# Editing a minibinder against a HIT domain-containing protein

The site on this HIT domain-containing protein from Bacillota poses a mixed chemical problem. Aromatic and aliphatic side chains lie among charged residues and exposed loop backbone, so a binder must cover greasy surface while giving partners to polar groups that lose their water.

The target sequence: MSCKMCDKQKNIKDDPYFIMELETGYVILGWFQRFKGYTVFNCKEHGPELHNLEHSFKIKHLEEMSIVAEAVSNIFKPDKMNYELLGNGCPHIHWHLYPRVKGDTPIVSSVYQLSNEELFDESTRPNEEQREELKEKIKNEIVLLLSR

The starting minibinder, 72 residues long: SLFTPEEKKQIVAAMKQHFSRKHLKKIIASSLGRDENEELSEEELDEALEEVIDADFWFIMQFMDKVGFVPN

Modelled complex:
Amino acid sequence: MSCKMCDKQKNIKDDPYFIMELETGYVILGWFQRFKGYTVFNCKEHGPELHNLEHSFKIKHLEEMSIVAEAVSNIFKPDKMNYELLGNGCPHIHWHLYPRVKGDTPIVSSVYQLSNEELFDESTRPNEEQREELKEKIKNEIVLLLSR
Amino acid sequence: SLFTPEEKKQIVAAMKQHFSRKHLKKIIASSLGRDENEELSEEELDEALEEVIDADFWFIMQFMDKVGFVPN
Repeated sequence: MSCKMCDKQKNIKDDPYFIMELETGYVILGWFQRFKGYTVFNCKEHGPELHNLEHSFKIKHLEEMSIVAEAVSNIFKPDKMNYELLGNGCPHIHWHLYPRVKGDTPIVSSVYQLSNEELFDESTRPNEEQREELKEKIKNEIVLLLSR
Repeated sequence: SLFTPEEKKQIVAAMKQHFSRKHLKKIIASSLGRDENEELSEEELDEALEEVIDADFWFIMQFMDKVGFVPN
């Protein structure tokens, strides 16, 4: 089976959820915003495992992932960031960065313990204006952090 | 399309296993700009879900990650 994420990345800049390109990855706004500020960081390399990455690329990739998470944290002020690198559906290295606030789930739990109906709740999809506002905030903060 | 017809059929089957019909209609309405109260035959539902797969790449990726599903 070909990698769907590798194929998607060929035209990633045309995707409405694309935020920006970094040296080792693409920053993508999350489609469902129950956890406001949810952001995806896609690795430019397929992988499929983090430990398969060339050493210098891997270190830069981890640094950039942390910078994206820091930007999201600075903007949305969560109680805790959740970092998920799973890949059970798509093995291509990609990070789910979830800003968590107390009470954001019925029972204190990881994001993926929510029911599918709760997680994929269409009412949490940003409209175009909301989407562009979120993208701009995240992009600007990342640029600021990269300049320090 | 990033998915083959066979992959789409498998993803549709997985979606039907993991969402109620009511929720599937909400997904279709949101993704495709259709009425969530639209009456659909089983064939029409499957066809609409295949269109969602092409339209909502990031949703499909997150769904597959969550349920641990990989089309063959």

All structures, and all judgments of whether an edit helps, harms or preserves binding, are computed rather than measured. Each trial edits the best design so far, called the reference, and its edits carry forward only if they improve on it. Edited residues belong to the binder, and the residues they contact belong to the target.

## Trial 1: Phe19→Ala + Lys66→Val

Judged against the reference, this variant's predicted hold on the target is looser. Phe19, in a binder loop, rests against the target's Asn116 and Phe120, whereas alanine makes no lasting contact. In helix 4, valine keeps much of Lys66's packing but loses its hydrogen bonds to Asn116 and the Leu114 backbone. Either loss could matter.

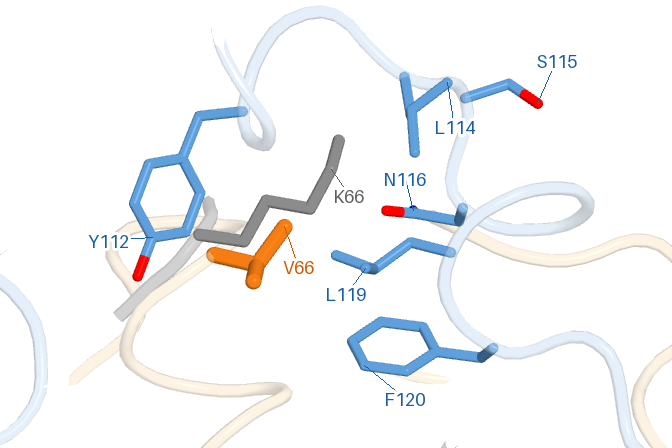
Lys66→Val near target Tyr112, Leu114, Asn116 and Phe120, with the old side chain gray, the new one orange and target residues blue. These views use one predicted model apiece and draw its polar contacts as dashes; the discussion ignores those that don't recur across predictions.

## Trial 2: Phe19→Arg + Ile27→Val

With these edits, the binder is predicted to bind much less readily. Arginine still meets Phe120 but leaves Asn116, and the shorter valine in helix 2 scarcely reaches Glu122. Thinner packing at both places is a plausible cause.

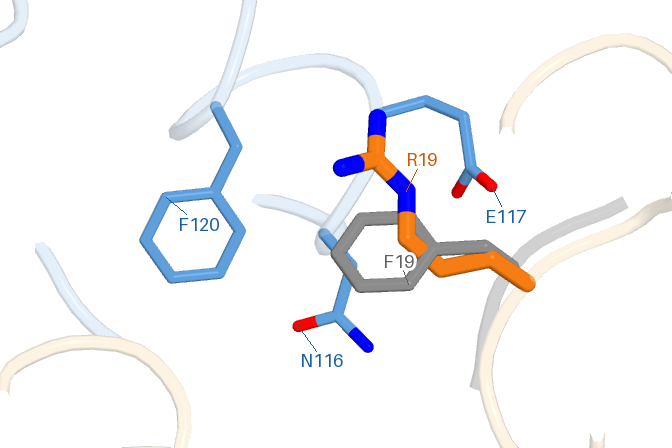
Phe19→Arg beside target Asn116, Glu117 and Phe120.

## Trial 3: Lys26→Asn + Asn72→Gln

This pair is expected to leave the binder about as potent as the reference. Position 26 only grazes Glu122 with either side chain, and the terminal residue loses just a faint touch on Met1. Both appear peripheral.

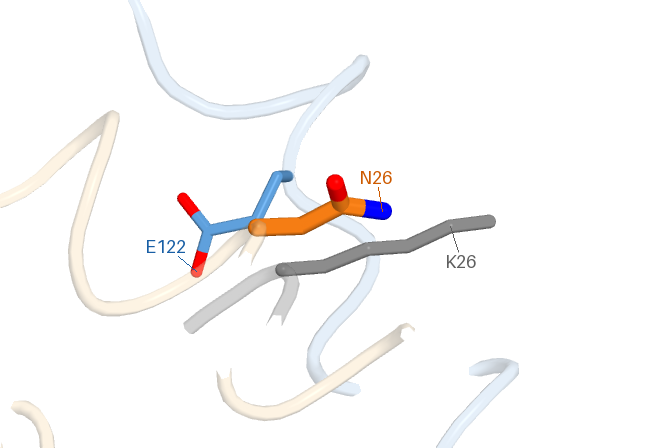
Lys26→Asn near target Glu122.

## Trial 4: Leu2→Arg + Ser31→Val

The computed outcome is a binder likely tighter than the reference. Near the N-terminus, arginine keeps leucine's backbone hydrogen bond to Lys4 and its packing against Asp7 and Lys8. It adds a salt bridge to Asp7 and a hydrogen bond to Asn11, although its charge lies near the positive Lys8. Position 31, in helix 2, only brushes Arg125 before and after. The salt bridge is a tempting explanation, but this trial cannot separate the edits. Both enter the reference.

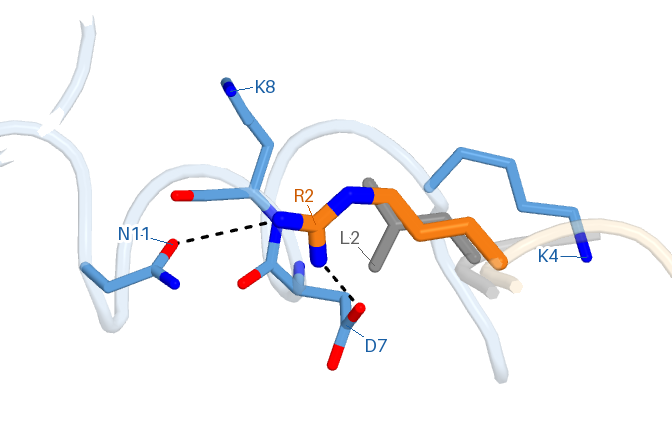
Leu2→Arg among target Lys4, Asp7, Lys8 and Asn11.

## Trial 5: Arg2→Leu + Asn72→Gln

The prediction is that these edits leave binding roughly unchanged. Restoring leucine removes the links to Asp7's charge and to Asn11, while position 72 stays out of steady contact. Arginine's extra bonds therefore seem dispensable, and the contacts do not readily explain the previous gain.

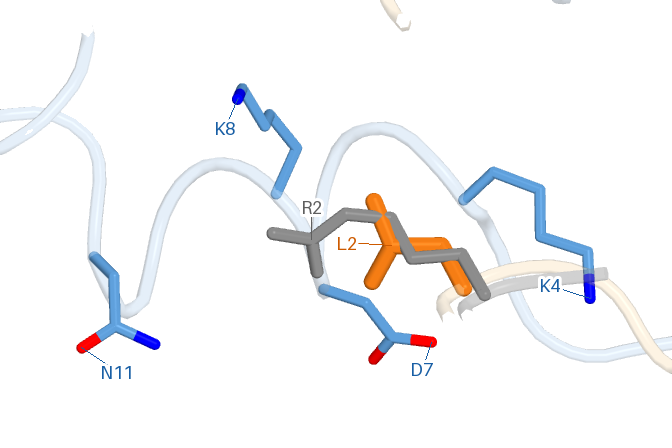
Arg2→Leu among target Lys4, Asp7, Lys8 and Asn11.

## Trial 6: Arg2→Trp + Phe19→His + Gln62→Leu

Against the reference, this variant's modelled hold is far looser. Tryptophan makes the same contacts that leucine does at position 2, which suggests the trouble lies elsewhere. His19 only skims the surface that phenylalanine covers. In helix 4, Leu62 still lies among aromatic rings but cannot form glutamine's hydrogen bonds to Trp31, Tyr38 and Tyr98.

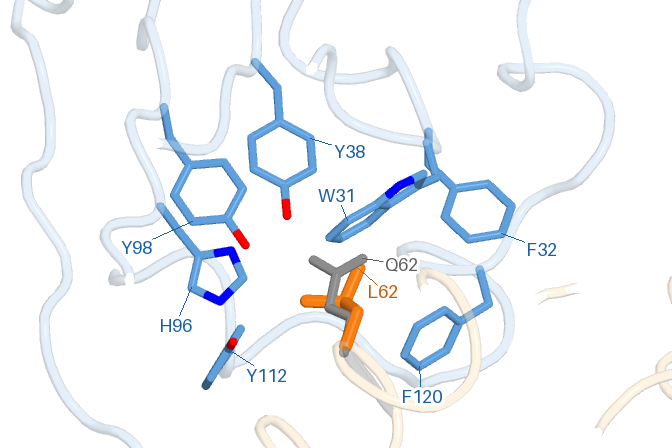
Gln62→Leu amid target Trp31, Tyr38, Tyr98, Tyr112 and Phe120.

## Trial 7: Phe19→Lys + Ser20→His

So edited, the binder is expected to bind far less readily. Lys19 finds no stable partner, and His20 leans on Glu117 without serine's hydrogen bonds to it. The loop gives up packing and polar anchoring together, which probably explains the drop.

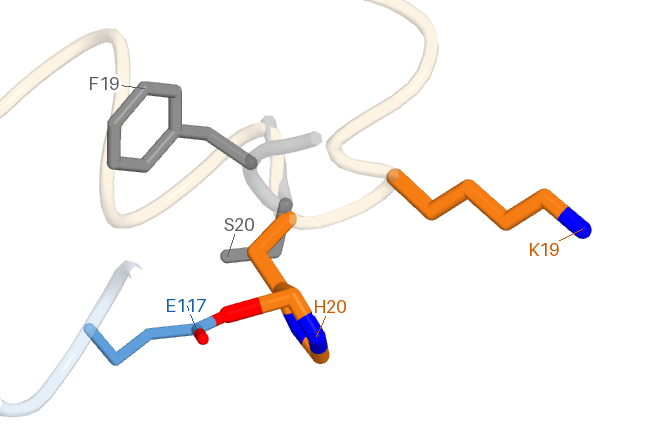
Phe19→Lys + Ser20→His near target Glu117, with the old binder laid onto the new pose.

## Trial 8: Arg2→Leu + Gln62→Asp

These edits leave predicted potency about level with the reference. Leucine again sheds arginine's extra bonds. Asp62 keeps a hydrogen bond to Trp31 and trades those to Tyr38 and Tyr98 for one to Tyr112. This aromatic pocket offers several polar groups, so it may accept different hydrogen-bonding arrangements.

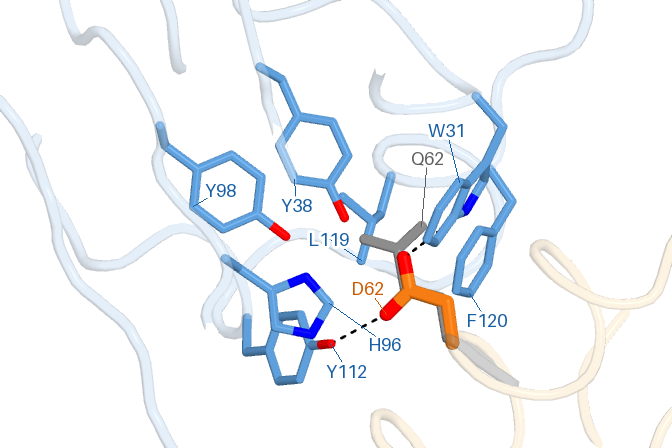
Gln62→Asp amid target Trp31, Tyr38, Tyr98 and Tyr112.

## Trial 9: Ser30→Glu + Asp56→Trp

The computed outcome is a binder likely much looser than the reference. In helix 2, Ser30's hydrogen bond to Glu122 gives way to neighboring negative charges. At loop position 56, tryptophan spreads over Trp31, Phe32, Glu122 and Arg125 but forfeits the salt bridge to Arg125. The added packing apparently cannot repay the poorer charge matching.

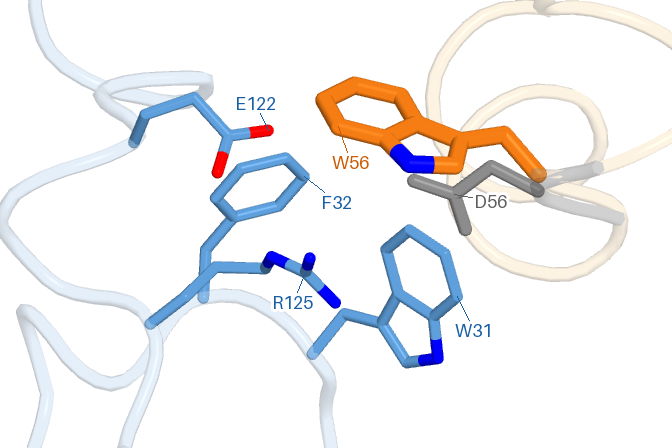
Asp56→Trp beside target Trp31, Phe32, Glu122 and Arg125.

## Trial 10: Phe19→Asn + Phe57→Ser + Asp65→Met

The prediction is that this trio greatly weakens binding. No reliable pose emerges, so only the old contacts offer clues. Besides Phe19's ring, the edits remove two features of helix 4: Phe57's packing against Lys4, Met5 and Lys8, and Asp65's hydrogen bonds to His94 and the backbone of Gly89 and Cys90.

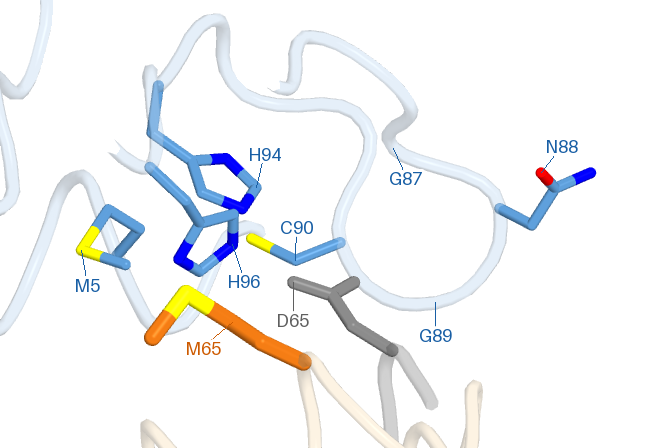
Asp65→Met near target Gly89, Cys90, His94 and His96.

## Trial 11: Glu7→Arg + Phe59→Leu + Met64→Asp

Compared with the reference, this variant's predicted grip is far looser. Its placement is too uncertain to read new contacts. In the reference, Glu7 in helix 1 pairs with the target's Lys4, which arginine might repel. In helix 4, Phe59 nestles against Phe32 and Phe120, while Met64 hardly meets Gly89. No single edit can be blamed.

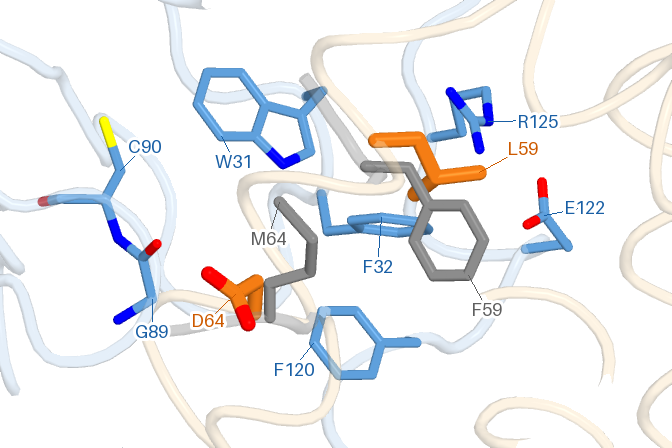
Phe59→Leu + Met64→Asp near target Phe32, Gly89 and Phe120, with the variant laid onto the earlier design's pose.

## Trial 12: Asp56→Gly + Phe59→Tyr + Asp65→Glu

Carrying these edits, the binder is predicted to bind less readily. Glycine abandons the Arg125 salt bridge, while Tyr59 keeps phenylalanine's partners and adds Trp31. The longer Glu65 bonds to the backbone from Gly87 to Gly89, leaving Cys90 and His94. The binder's Trp58 also loses some packing, so several causes are possible.

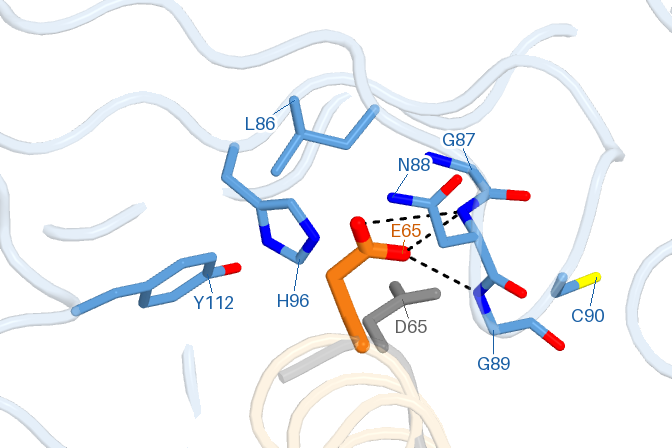
Asp65→Glu along the target stretch from Leu86 to Cys90.

## Trial 13: Phe19→Lys + Ser30→Thr + Asp56→Lys

This combination is expected to render the binder far less potent. Without a trustworthy pose, the explanation is tentative: Phe19's ring is gone, and a positive charge replaces the acidic partner of the target's Arg125. Whether Thr30 preserves the hydrogen bond to Glu122 is unknown.

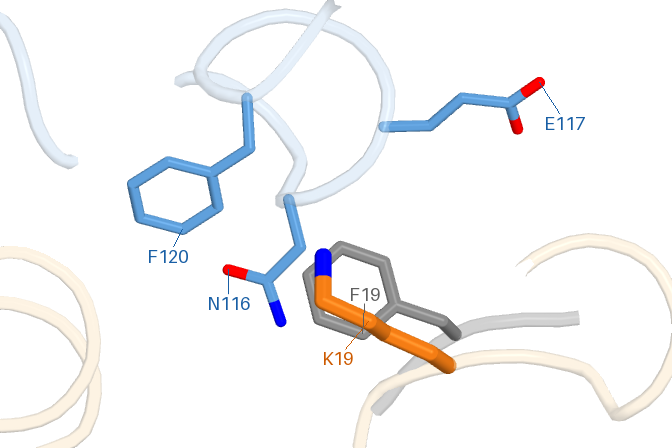
Phe19→Lys beside target Asn116, Glu117 and Phe120.

## Trial 14: Ser30→Lys + Trp58→Met

The modelled binder is likely much looser than the reference. From helix 4, Trp58 touches Met5, Lys8, Ile12, Asp15, Ile28 and Trp31, and hydrogen-bonds to Asp15. Methionine, lacking the broad ring and its NH, retains only Met5, Lys8 and Trp31. Lys30 loses serine's hydrogen bond to Glu122 and, despite its opposite charge, forms no salt bridge. Both edits may contribute.

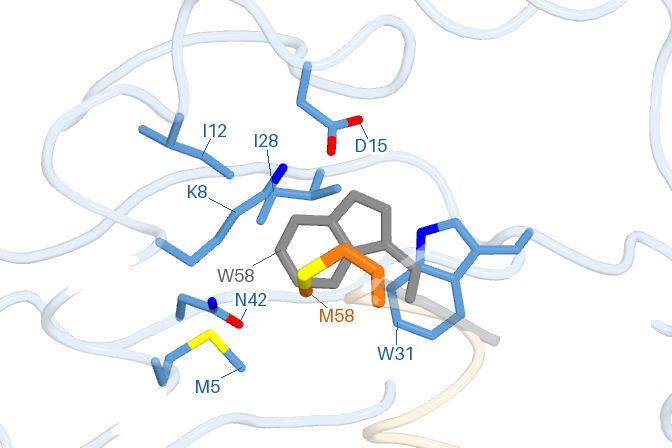
Trp58→Met among target Met5, Lys8, Ile12, Asp15, Ile28 and Trp31.

## Trial 15: Asp65→Glu + Lys66→Ala + Phe69→Leu

The expectation is that these edits weaken binding. Glu65 again exchanges its bonds to Cys90 and His94 for others along the backbone. Ala66 still touches Tyr112 and Phe120 but lacks lysine's bonds to Leu114 and Asn116. Loop position 69 only grazes Gly89 either way, making the helix 4 edits the likelier causes.

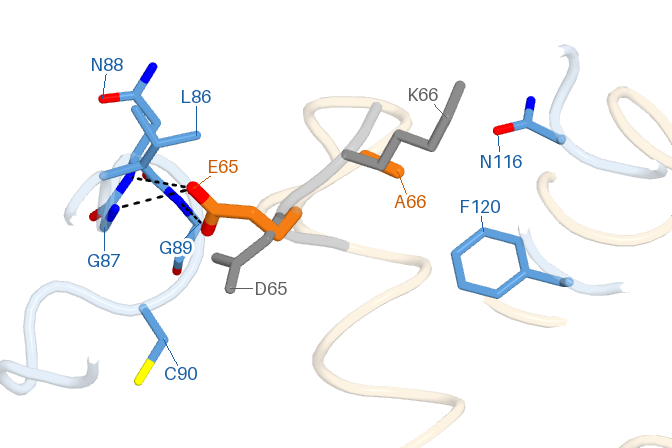
Asp65→Glu + Lys66→Ala near target Leu86 to Cys90, Asn116 and Phe120.

## Trial 16: Met61→Ser + Gln62→His + Val70→Thr

Judged against the reference, this variant's predicted hold is firmer. Ser61 largely withdraws from Cys90. His62 keeps the hydrogen bonds to Trp31 and Tyr98, loses the one to Tyr38 and gains packing against His96; a polar ring plausibly suits this pocket. In the final loop, Thr70 turns valine's simple contact with Gly89 into a hydrogen bond to its backbone. All three edits are kept, though their separate effects are unknown.

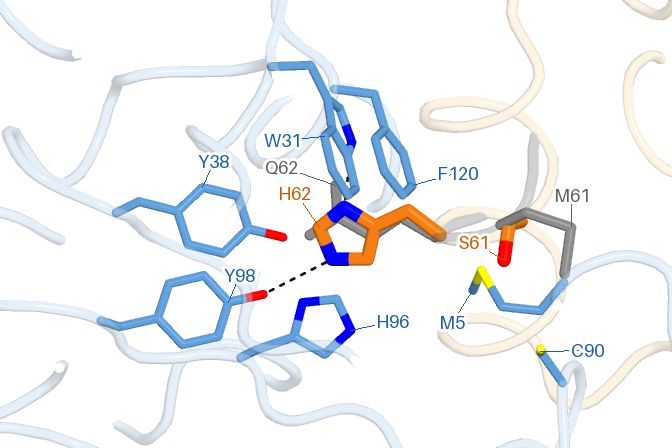
Gln62→His + Met61→Ser among target Met5, Trp31, Tyr38, Cys90, His96 and Tyr98.

## The resulting design

The best design overall carries Leu2→Arg + Ser31→Val + Met61→Ser + Gln62→His + Val70→Thr. It is predicted to bind far better than the start, with a confidently modelled interface.

Its sequence: SRFTPEEKKQIVAAMKQHFSRKHLKKIIASVLGRDENEELSEEELDEALEEVIDADFWFISHFMDKVGFTPN

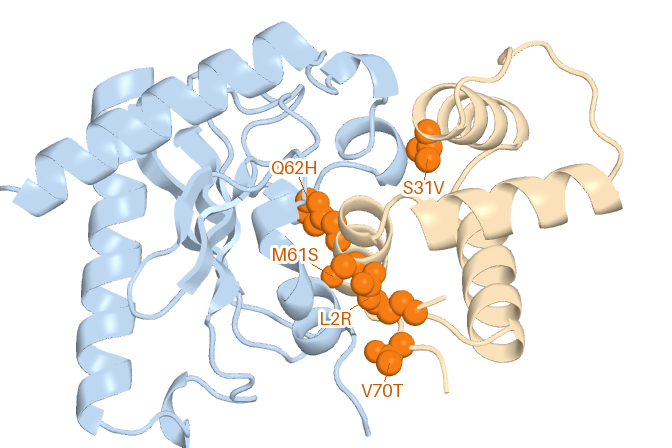
The final complex, with the target pale blue, the binder pale orange and side chains that differ from the start as orange spheres.

## What this target wants from a binder

Because every trial combines edits, these preferences are inferences. The predictions favor an aromatic face on binder helix 4: Phe57 and Trp58 against the target surface around Met5 and Lys8, and Phe59 and Phe63 against Phe120. Binder position 62 appears to suit a hydrogen-bonding side chain, histidine in the best design. Asp65 and Thr70 supply polar partners for the target backbone around Gly89, while Lys66 offers both a long packing surface and a polar tip.

Elsewhere on the binder, the predictions favor phenylalanine at 19, small hydroxyl side chains at 20 and 30 facing the target's Glu117 and Glu122, and aspartate at 56 facing Arg125. Positions 26 and 72 tolerate the edits tried, and position 2 accepts leucine or arginine.

They disfavor replacing the binder's Phe19, shrinking Trp58 or Lys66, lengthening Asp65, enlarging Ser30 and removing the negative charge at 56, since every variant containing one of these edits fares worse than its reference.